The target is a bacterial protein with a cyclophilin-like fold, and the starting design is a 71-residue minibinder.

Target: MPDTVRLSIDYQTFEIALYDNATTRAMCAALPQTIAMTRWGGEYYGSFSTRIAVDSDRRSDFQPGEVALWPAGNAFCIFFGPTPVSTGETPRMASPGVAIGKIAGDIEALHEMDDDIVATLSK

Starting design: MRWRLRAYDGDRVVYILIVLEDGLFYVYLETDDSVEELDIVKKTYADAAHAAYYYLIKEGFEADGEFEEEN

Folding the sequences together gives this model.
Amino acid sequence: MPDTVRLSIDYQTFEIALYDNATTRAMCAALPQTIAMTRWGGEYYGSFSTRIAVDSDRRSDFQPGEVALWPAGNAFCIFFGPTPVSTGETPRMASPGVAIGKIAGDIEALHEMDDDIVATLSK
Amino acid sequence: MRWRLRAYDGDRVVYILIVLEDGLFYVYLETDDSVEELDIVKKTYADAAHAAYYYLIKEGFEADGEFEEEN
């Protein structure tokens, strides 16, 4: 399993530093993935094309720049700000999910992207 | 094809349903004696499930587990 994966949206490229769990290992085995994503406040989400194994370690609260699996939708999630269900200023997922990793570096470009985007995850 | 999630409104049990019909996903609220369409129609299961969880949170229901597929 690599230490990082690449996230490409339009002409922008981000590097994701991966956590090590069953979900990240399963995701890496299924790359590359092209994912149509929808914005929900400070989050983009969109389903993986294949089912990704769900790690047992789940949480609902995330930090800006974190990415995650939302099991209910088999969805890749990118957090960059509070969502409509956040109780404060940090991102909150609609139901508990598995942390995948964190984007290294500046994420400000995510705030300026369209409501619907297409993301590519690759090794 | 349909999926069902149990939720609680205090002591009361309700269910939220996702129903795939003609390529679209419809969301319903099921109570003891009725099924109400929530005017939520989505093109993907994930969007429907997301809208369903948001509805539960916004209305103060507590979800019990995850959606289960029904045959």

The binder docks mainly through one helix. Its Ala46 touches target Gly73, and its Asp47 hydrogen-bonds to target Tyr45. Its His50, Tyr53, Tyr54 and Ile57 cover a patch that includes target Trp40, Trp70 and Val85, while Glu66, in a binder loop, forms a salt bridge with target Arg58.

All structures and binding changes here are computed predictions, not measurements. Each step mutates the template, the best design so far.

## Step 1

Aspartate 47 to valine replaces the hydrogen-bond partner of target Tyr45, and tyrosine 54 to phenylalanine alters the ring on target Trp40, Pro84 and Val85. The pair renders the binder less potent in the prediction. Both new residues pack against the same partners, and binder His50 now hydrogen-bonds to target Tyr45. Either lost polar group could be responsible.

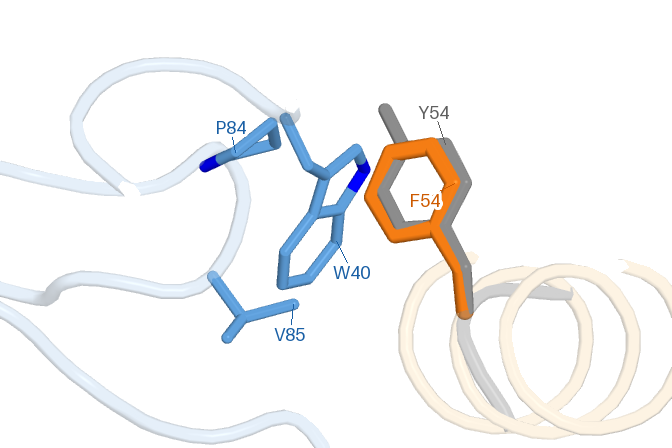
Tyrosine 54 to phenylalanine by target Trp40, Pro84 and Val85, with the old side chain gray, the new orange and the target blue. Throughout, dashed lines are the polar contacts of just the one model drawn; some don't hold up in repeat predictions, and the text doesn't count them.

## Step 2

Aspartate 47, bonded to target Tyr45, goes to leucine, and tyrosine 53, on target Trp70, Ala72 and Ser95, to glutamate. Predicted outcome: a large loss of affinity. No reliable pose emerges. A charge beside the tryptophan may be costly, though the leucine could contribute.

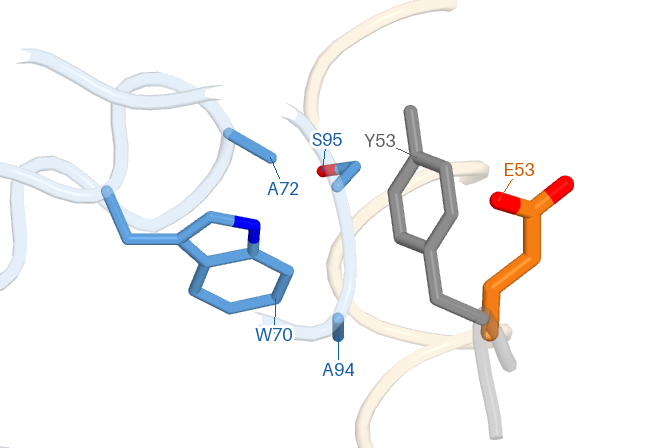
Tyrosine 53 to glutamate near target Trp70, Ala72, Ala94 and Ser95.

## Step 3

Alanine 46 to tyrosine enlarges the side chain touching target Gly73. This variant will presumably bind far more weakly than the template. The model cannot place it confidently, perhaps because the long, rigid ring does not fit.

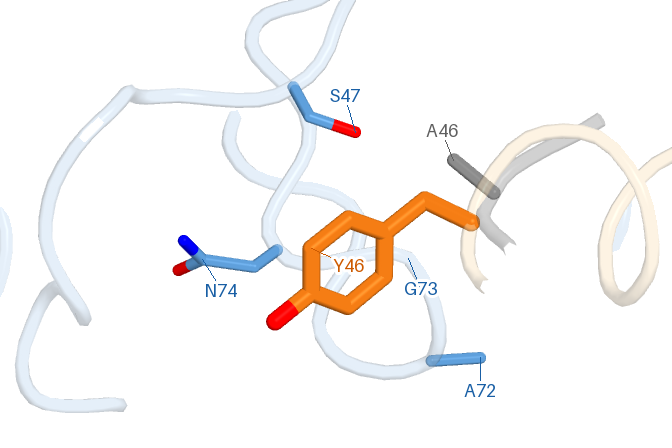
Alanine 46 to tyrosine near target Ser47, Ala72, Gly73 and Asn74.

## Step 4

Histidine 50, on target Trp40, Tyr45 and Trp70, goes to tyrosine, as does isoleucine 57, on target Val85. The modelled interface binds worse. Binder Tyr50 adds target Ala94 and a hydrogen bond to target Glu43, and binder Tyr57 keeps its valine contact. However, binder Ala46 leaves target Gly73 and binder Tyr54 leaves target Val85, suggesting that the larger rings displace the helix.

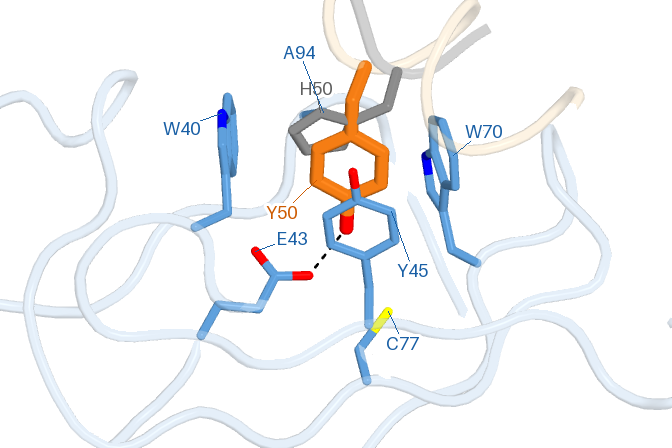
Histidine 50 to tyrosine among target Trp40, Glu43, Tyr45 and Trp70.

## Step 5

Alanine 49, grazing target Trp70 and Ala72, goes to valine, and glutamate 66, paired with target Arg58, to tyrosine. Were the binder to take on both, the predicted result would be weaker binding. The valine packs on both neighbors, while the tyrosine touches and hydrogen-bonds to the arginine. Losing the salt bridge may outweigh these gains.

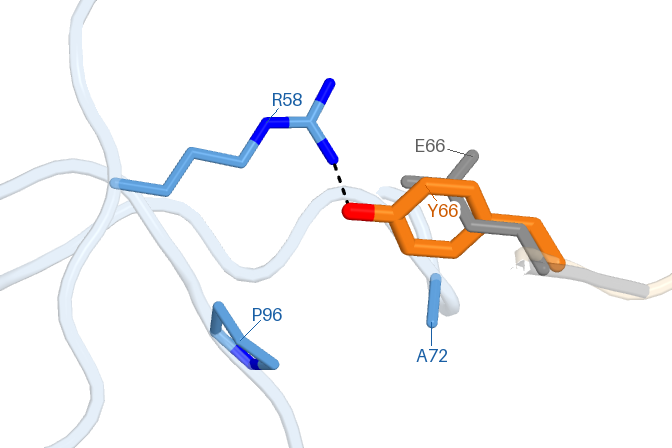
Glutamate 66 to tyrosine near target Arg58, Ala72 and Pro96.

## Step 6

Binder tyrosine 45, just brushing target Ala72, goes to histidine, and tyrosine 54, on target Trp40, Pro84 and Val85, to phenylalanine. Our model suggests that this hinders recognition. Contacts are essentially unchanged and offer no explanation, although phenylalanine 54 also featured in step 1.

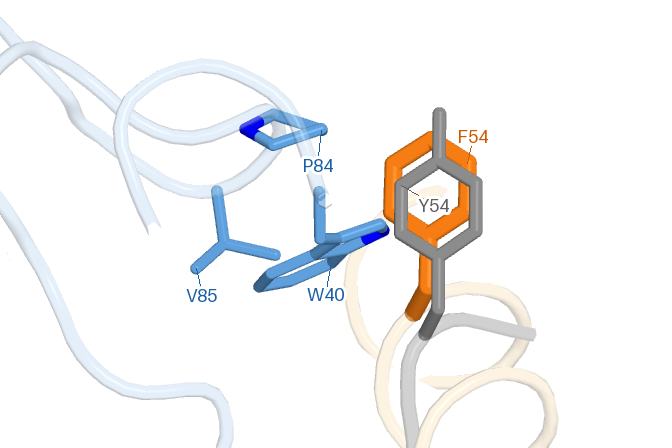
Tyrosine 54 to phenylalanine against target Trp40, Pro84 and Val85.

## Step 7

Binder tyrosine 45, at the edge of target Ala72, goes to phenylalanine, and tyrosine 53, on target Trp70, Ala72 and Ser95, to isoleucine. The mutations lower predicted potency. The phenylalanine reaches target Gly73, and binder Asp47 gains a hydrogen bond to target Thr38. The isoleucine touches target Trp70 and Ala94 but misses Ala72 and Ser95, so it may replace the ring poorly.

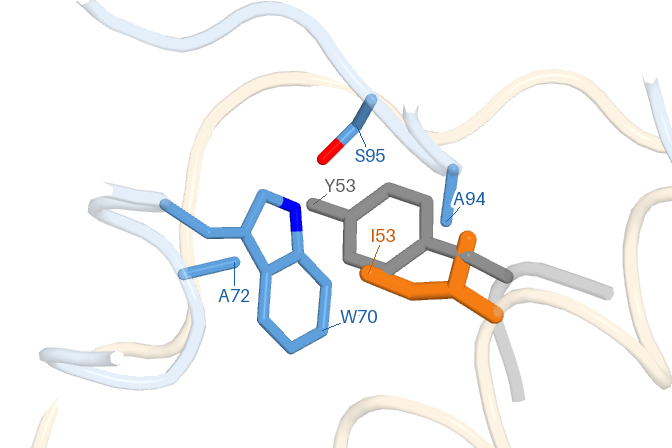
Tyrosine 53 to isoleucine by target Trp70, Ala72, Ala94 and Ser95.

## Step 8

Tyrosine 53 to serine and tyrosine 54 to glycine remove the rings covering target Trp70, Ala72, Ser95, Trp40, Pro84 and Val85. The prediction is a loss of affinity. The serine rests on target Trp40, which the glycine hardly reaches. New contacts elsewhere, including binder Glu66 with target Pro96, apparently cannot make up for the lost aromatic packing.

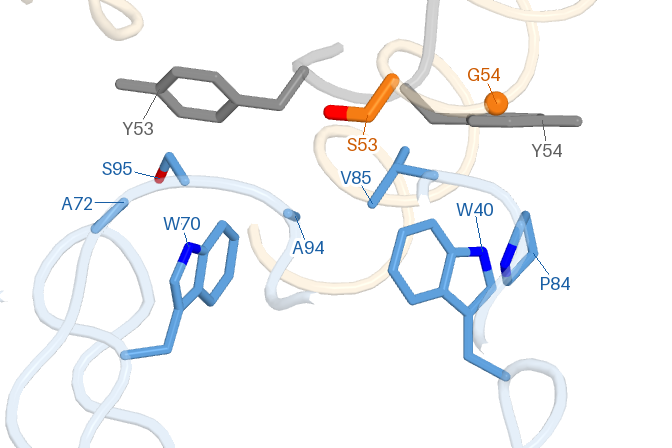
Tyrosine 53 to serine and tyrosine 54 to glycine near target Trp40, Trp70, Pro84 and Val85.

## Step 9

Aspartate 47, bonded to target Tyr45, goes to serine, and tyrosine 53, on target Trp70, Ala72 and Ser95, to methionine. Much weaker binding is expected. The serine touches its partner without a hydrogen bond, and the methionine keeps only the tryptophan. Both losses may matter, despite a new bond from binder Tyr45 to the backbone of target Ala72.

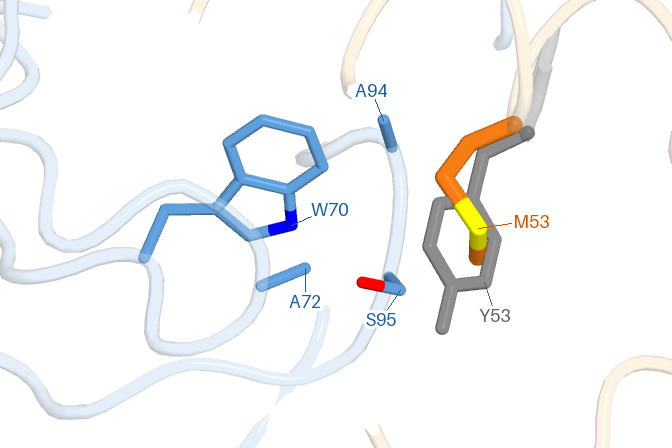
Tyrosine 53 to methionine by target Trp70, Ala72, Ala94 and Ser95.

## Step 10

Alanine 49 to lysine changes a residue in faint contact with target Trp70 and Ala72. The computed interface binds far worse. No dependable pose is found; a long, charged side chain probably suits this nonpolar spot badly.

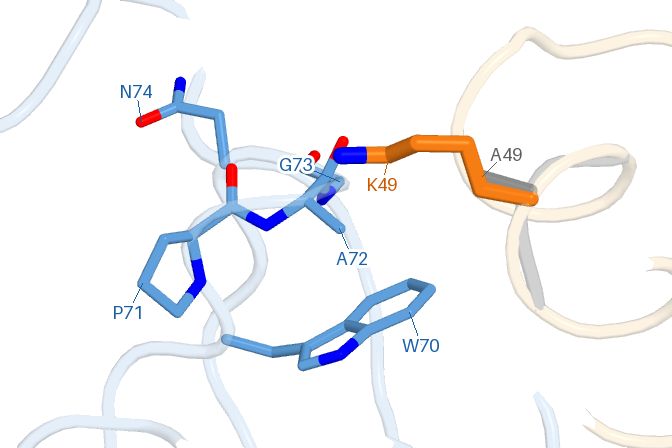
Alanine 49 to lysine, overlaid on the earlier design's pose, near target Trp70, Pro71, Ala72 and Gly73.

## Step 11

Alanine 46 to leucine revisits the contact with target Gly73. With this mutation, predicted binding improves. The leucine keeps that contact and adds target Tyr45, Gly46, Ser47 and Trp70, while binder Ile57 gains target Ala94. Leucine seems to fill a hollow that alanine leaves open and tyrosine cannot fit. It joins the template.

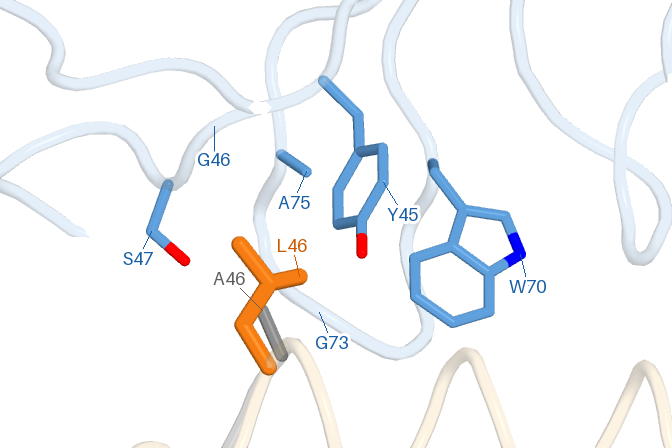
Alanine 46 to leucine among target Tyr45, Gly46, Ser47, Trp70 and Gly73.

## Step 12

Tyrosine 54 to glutamine replaces the ring on target Trp40, Pro84 and Val85. The model indicates poorer recognition. Glutamine hydrogen-bonds to the tryptophan and keeps the valine but loses the proline. The bond seems a poor trade for the ring's broad surface.

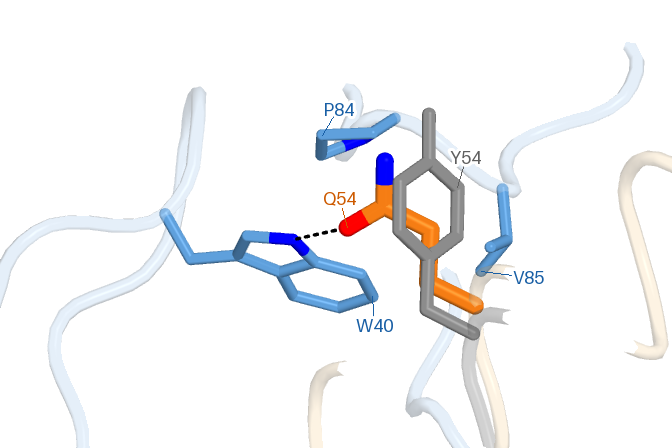
Tyrosine 54 to glutamine by target Trp40, Pro84 and Val85.

## Step 13

Tyrosine 54, on target Trp40, Pro84 and Val85, again goes to glutamine, now alongside glutamate 66 to phenylalanine at the salt bridge with target Arg58. The pair makes the binder far less potent in the model. Glutamine behaves as before, and phenylalanine settles on target Pro71 and Ala72. The steeper drop than in step 12 implicates position 66, plausibly its lost charge.

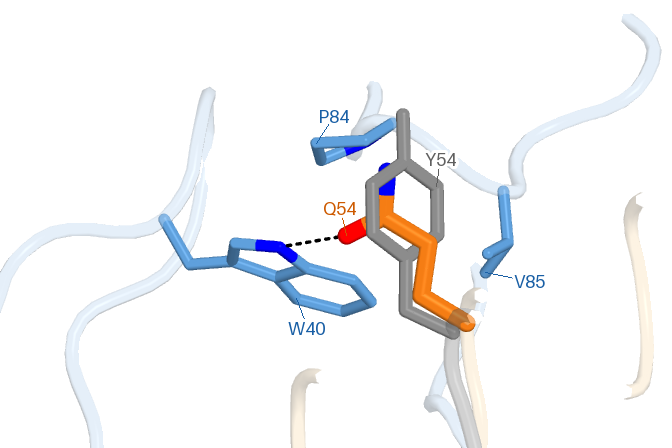
Tyrosine 54 to glutamine beside target Trp40, Pro84 and Val85.

## Step 14

Aspartate 47 to asparagine neutralizes the partner of target Tyr45. Predicted outcome: about the same affinity. The hydrogen bond survives, suggesting that it matters more than the charge. The template keeps aspartate.

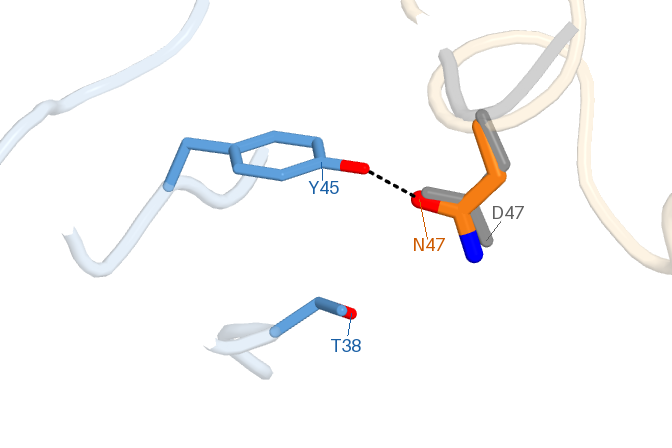
Aspartate 47 to asparagine near target Thr38 and Tyr45.

## Step 15

Aspartate 47, bonded to target Tyr45, goes to proline, and isoleucine 57, on target Val85 and Ala94, to leucine. The variant will presumably bind far more weakly than the template. Proline scarcely reaches the tyrosine and may strain the helix, while leucine loses the alanine contact. Either could contribute.

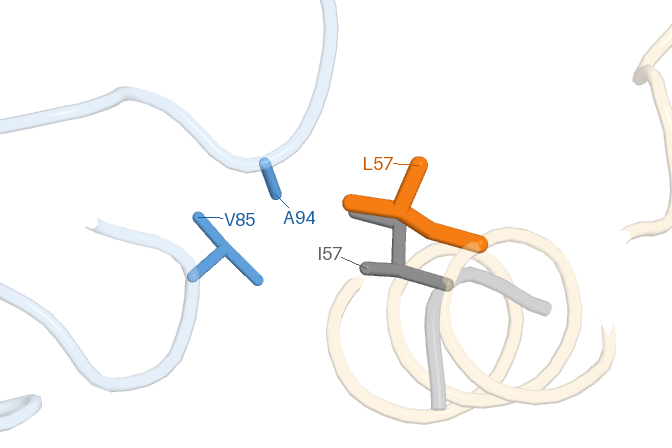
Isoleucine 57 to leucine by target Val85 and Ala94.

## Step 16

Tyrosine 55 to tryptophan and leucine 56 to methionine change helix residues with no lasting target contact. The modelled interface binds better. Neither new residue steadily touches the target, but binder Glu66 now packs on target Pro71 and Ala72. The effect may be indirect, through the binder's own packing. Both mutations carry forward.

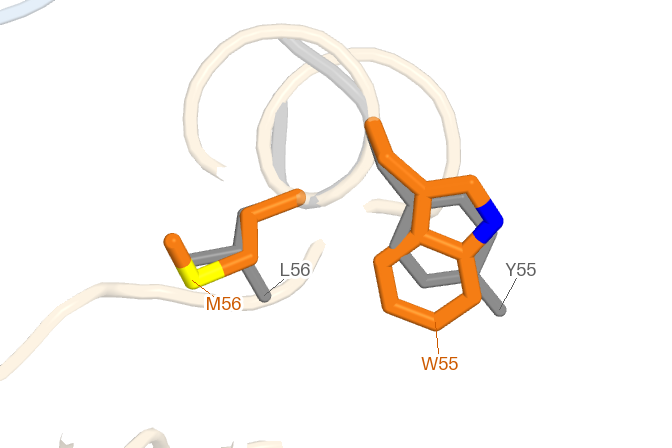
Tyrosine 55 to tryptophan and leucine 56 to methionine, with no target residue close enough to draw.

## Step 17

Alanine 49, grazing target Trp70, goes to valine, and phenylalanine 61, a loop residue without steady target contact, to isoleucine. Together they bring a predicted improvement in binding. Valine packs on target Trp70 and Ala72, while isoleucine stays off the interface. The valine plausibly fills a small gap, with step 5 reflecting its partner mutation or the earlier template, but it is never tested alone. Both enter the template.

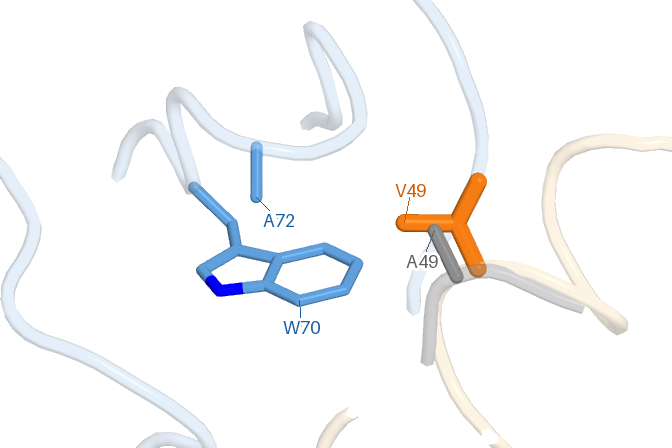
Alanine 49 to valine against target Trp70 and Ala72.

## Step 18

Aspartate 47, bonded to target Tyr45, goes to asparagine, and isoleucine 57, on target Val85 and Ala94, to arginine. Our model suggests that this greatly hinders recognition. Asparagine keeps the bond, while arginine loses the alanine and approaches target Arg92. Since asparagine alone made little difference earlier, repulsion between the arginines is a likely cause.

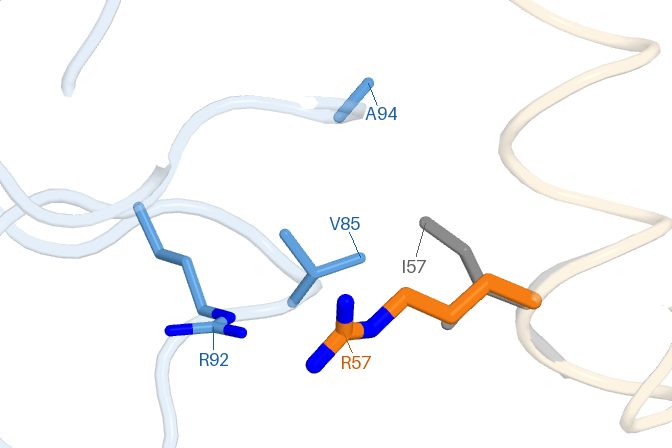
Isoleucine 57 to arginine near target Val85, Arg92 and Ala94.

## Step 19

Glutamate 66 to aspartate shortens the side chain now resting on target Pro71 and Ala72. This reduces predicted potency. Aspartate makes no steady target contact, so it probably lacks the reach despite keeping the charge.

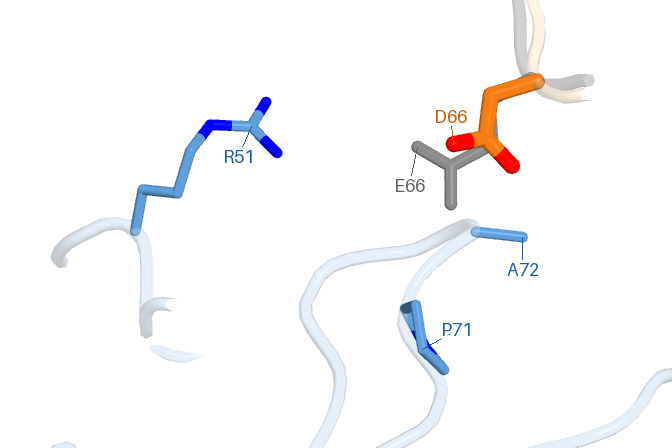
Glutamate 66 to aspartate near target Arg51, Pro71 and Ala72.

## What the target favors

The best design comes from step 17 and carries Leu46, Val49, Trp55, Met56 and Ile61. Its interface is confidently modelled, and its predicted binding is far better than that of the starting design.

Final design: MRWRLRAYDGDRVVYILIVLEDGLFYVYLETDDSVEELDIVKKTYLDAVHAAYYWMIKEGIEADGEFEEEN

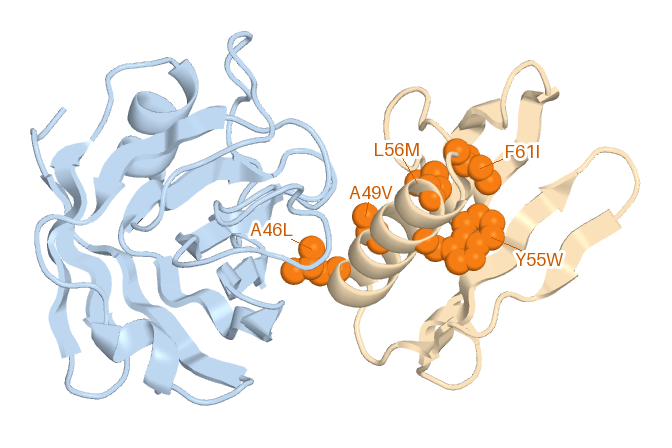
The final complex, with the target pale blue, the binder pale orange and side chains that differ from the start as orange spheres.

The predictions favor a largely nonpolar helix face gathered around target Trp70 and Trp40. Binder position 46 suits leucine, reaching target Tyr45 through Ser47, and 49 appears to suit a small hydrophobic residue such as valine. His50, Tyr53 and Tyr54 on the binder cover the tryptophans, and its Ile57 meets target Val85 and Ala94; no variant replacing any of these four improves the prediction. Binder position 47 favors a hydrogen-bond partner for target Tyr45, either aspartate or asparagine, and 66 favors the length and charge of glutamate. Residues away from the interface can also help.

The predictions discourage tyrosine at binder position 46, lysine at 49, loss of the rings at 53 and 54, and a positive charge at 57 beside target Arg92.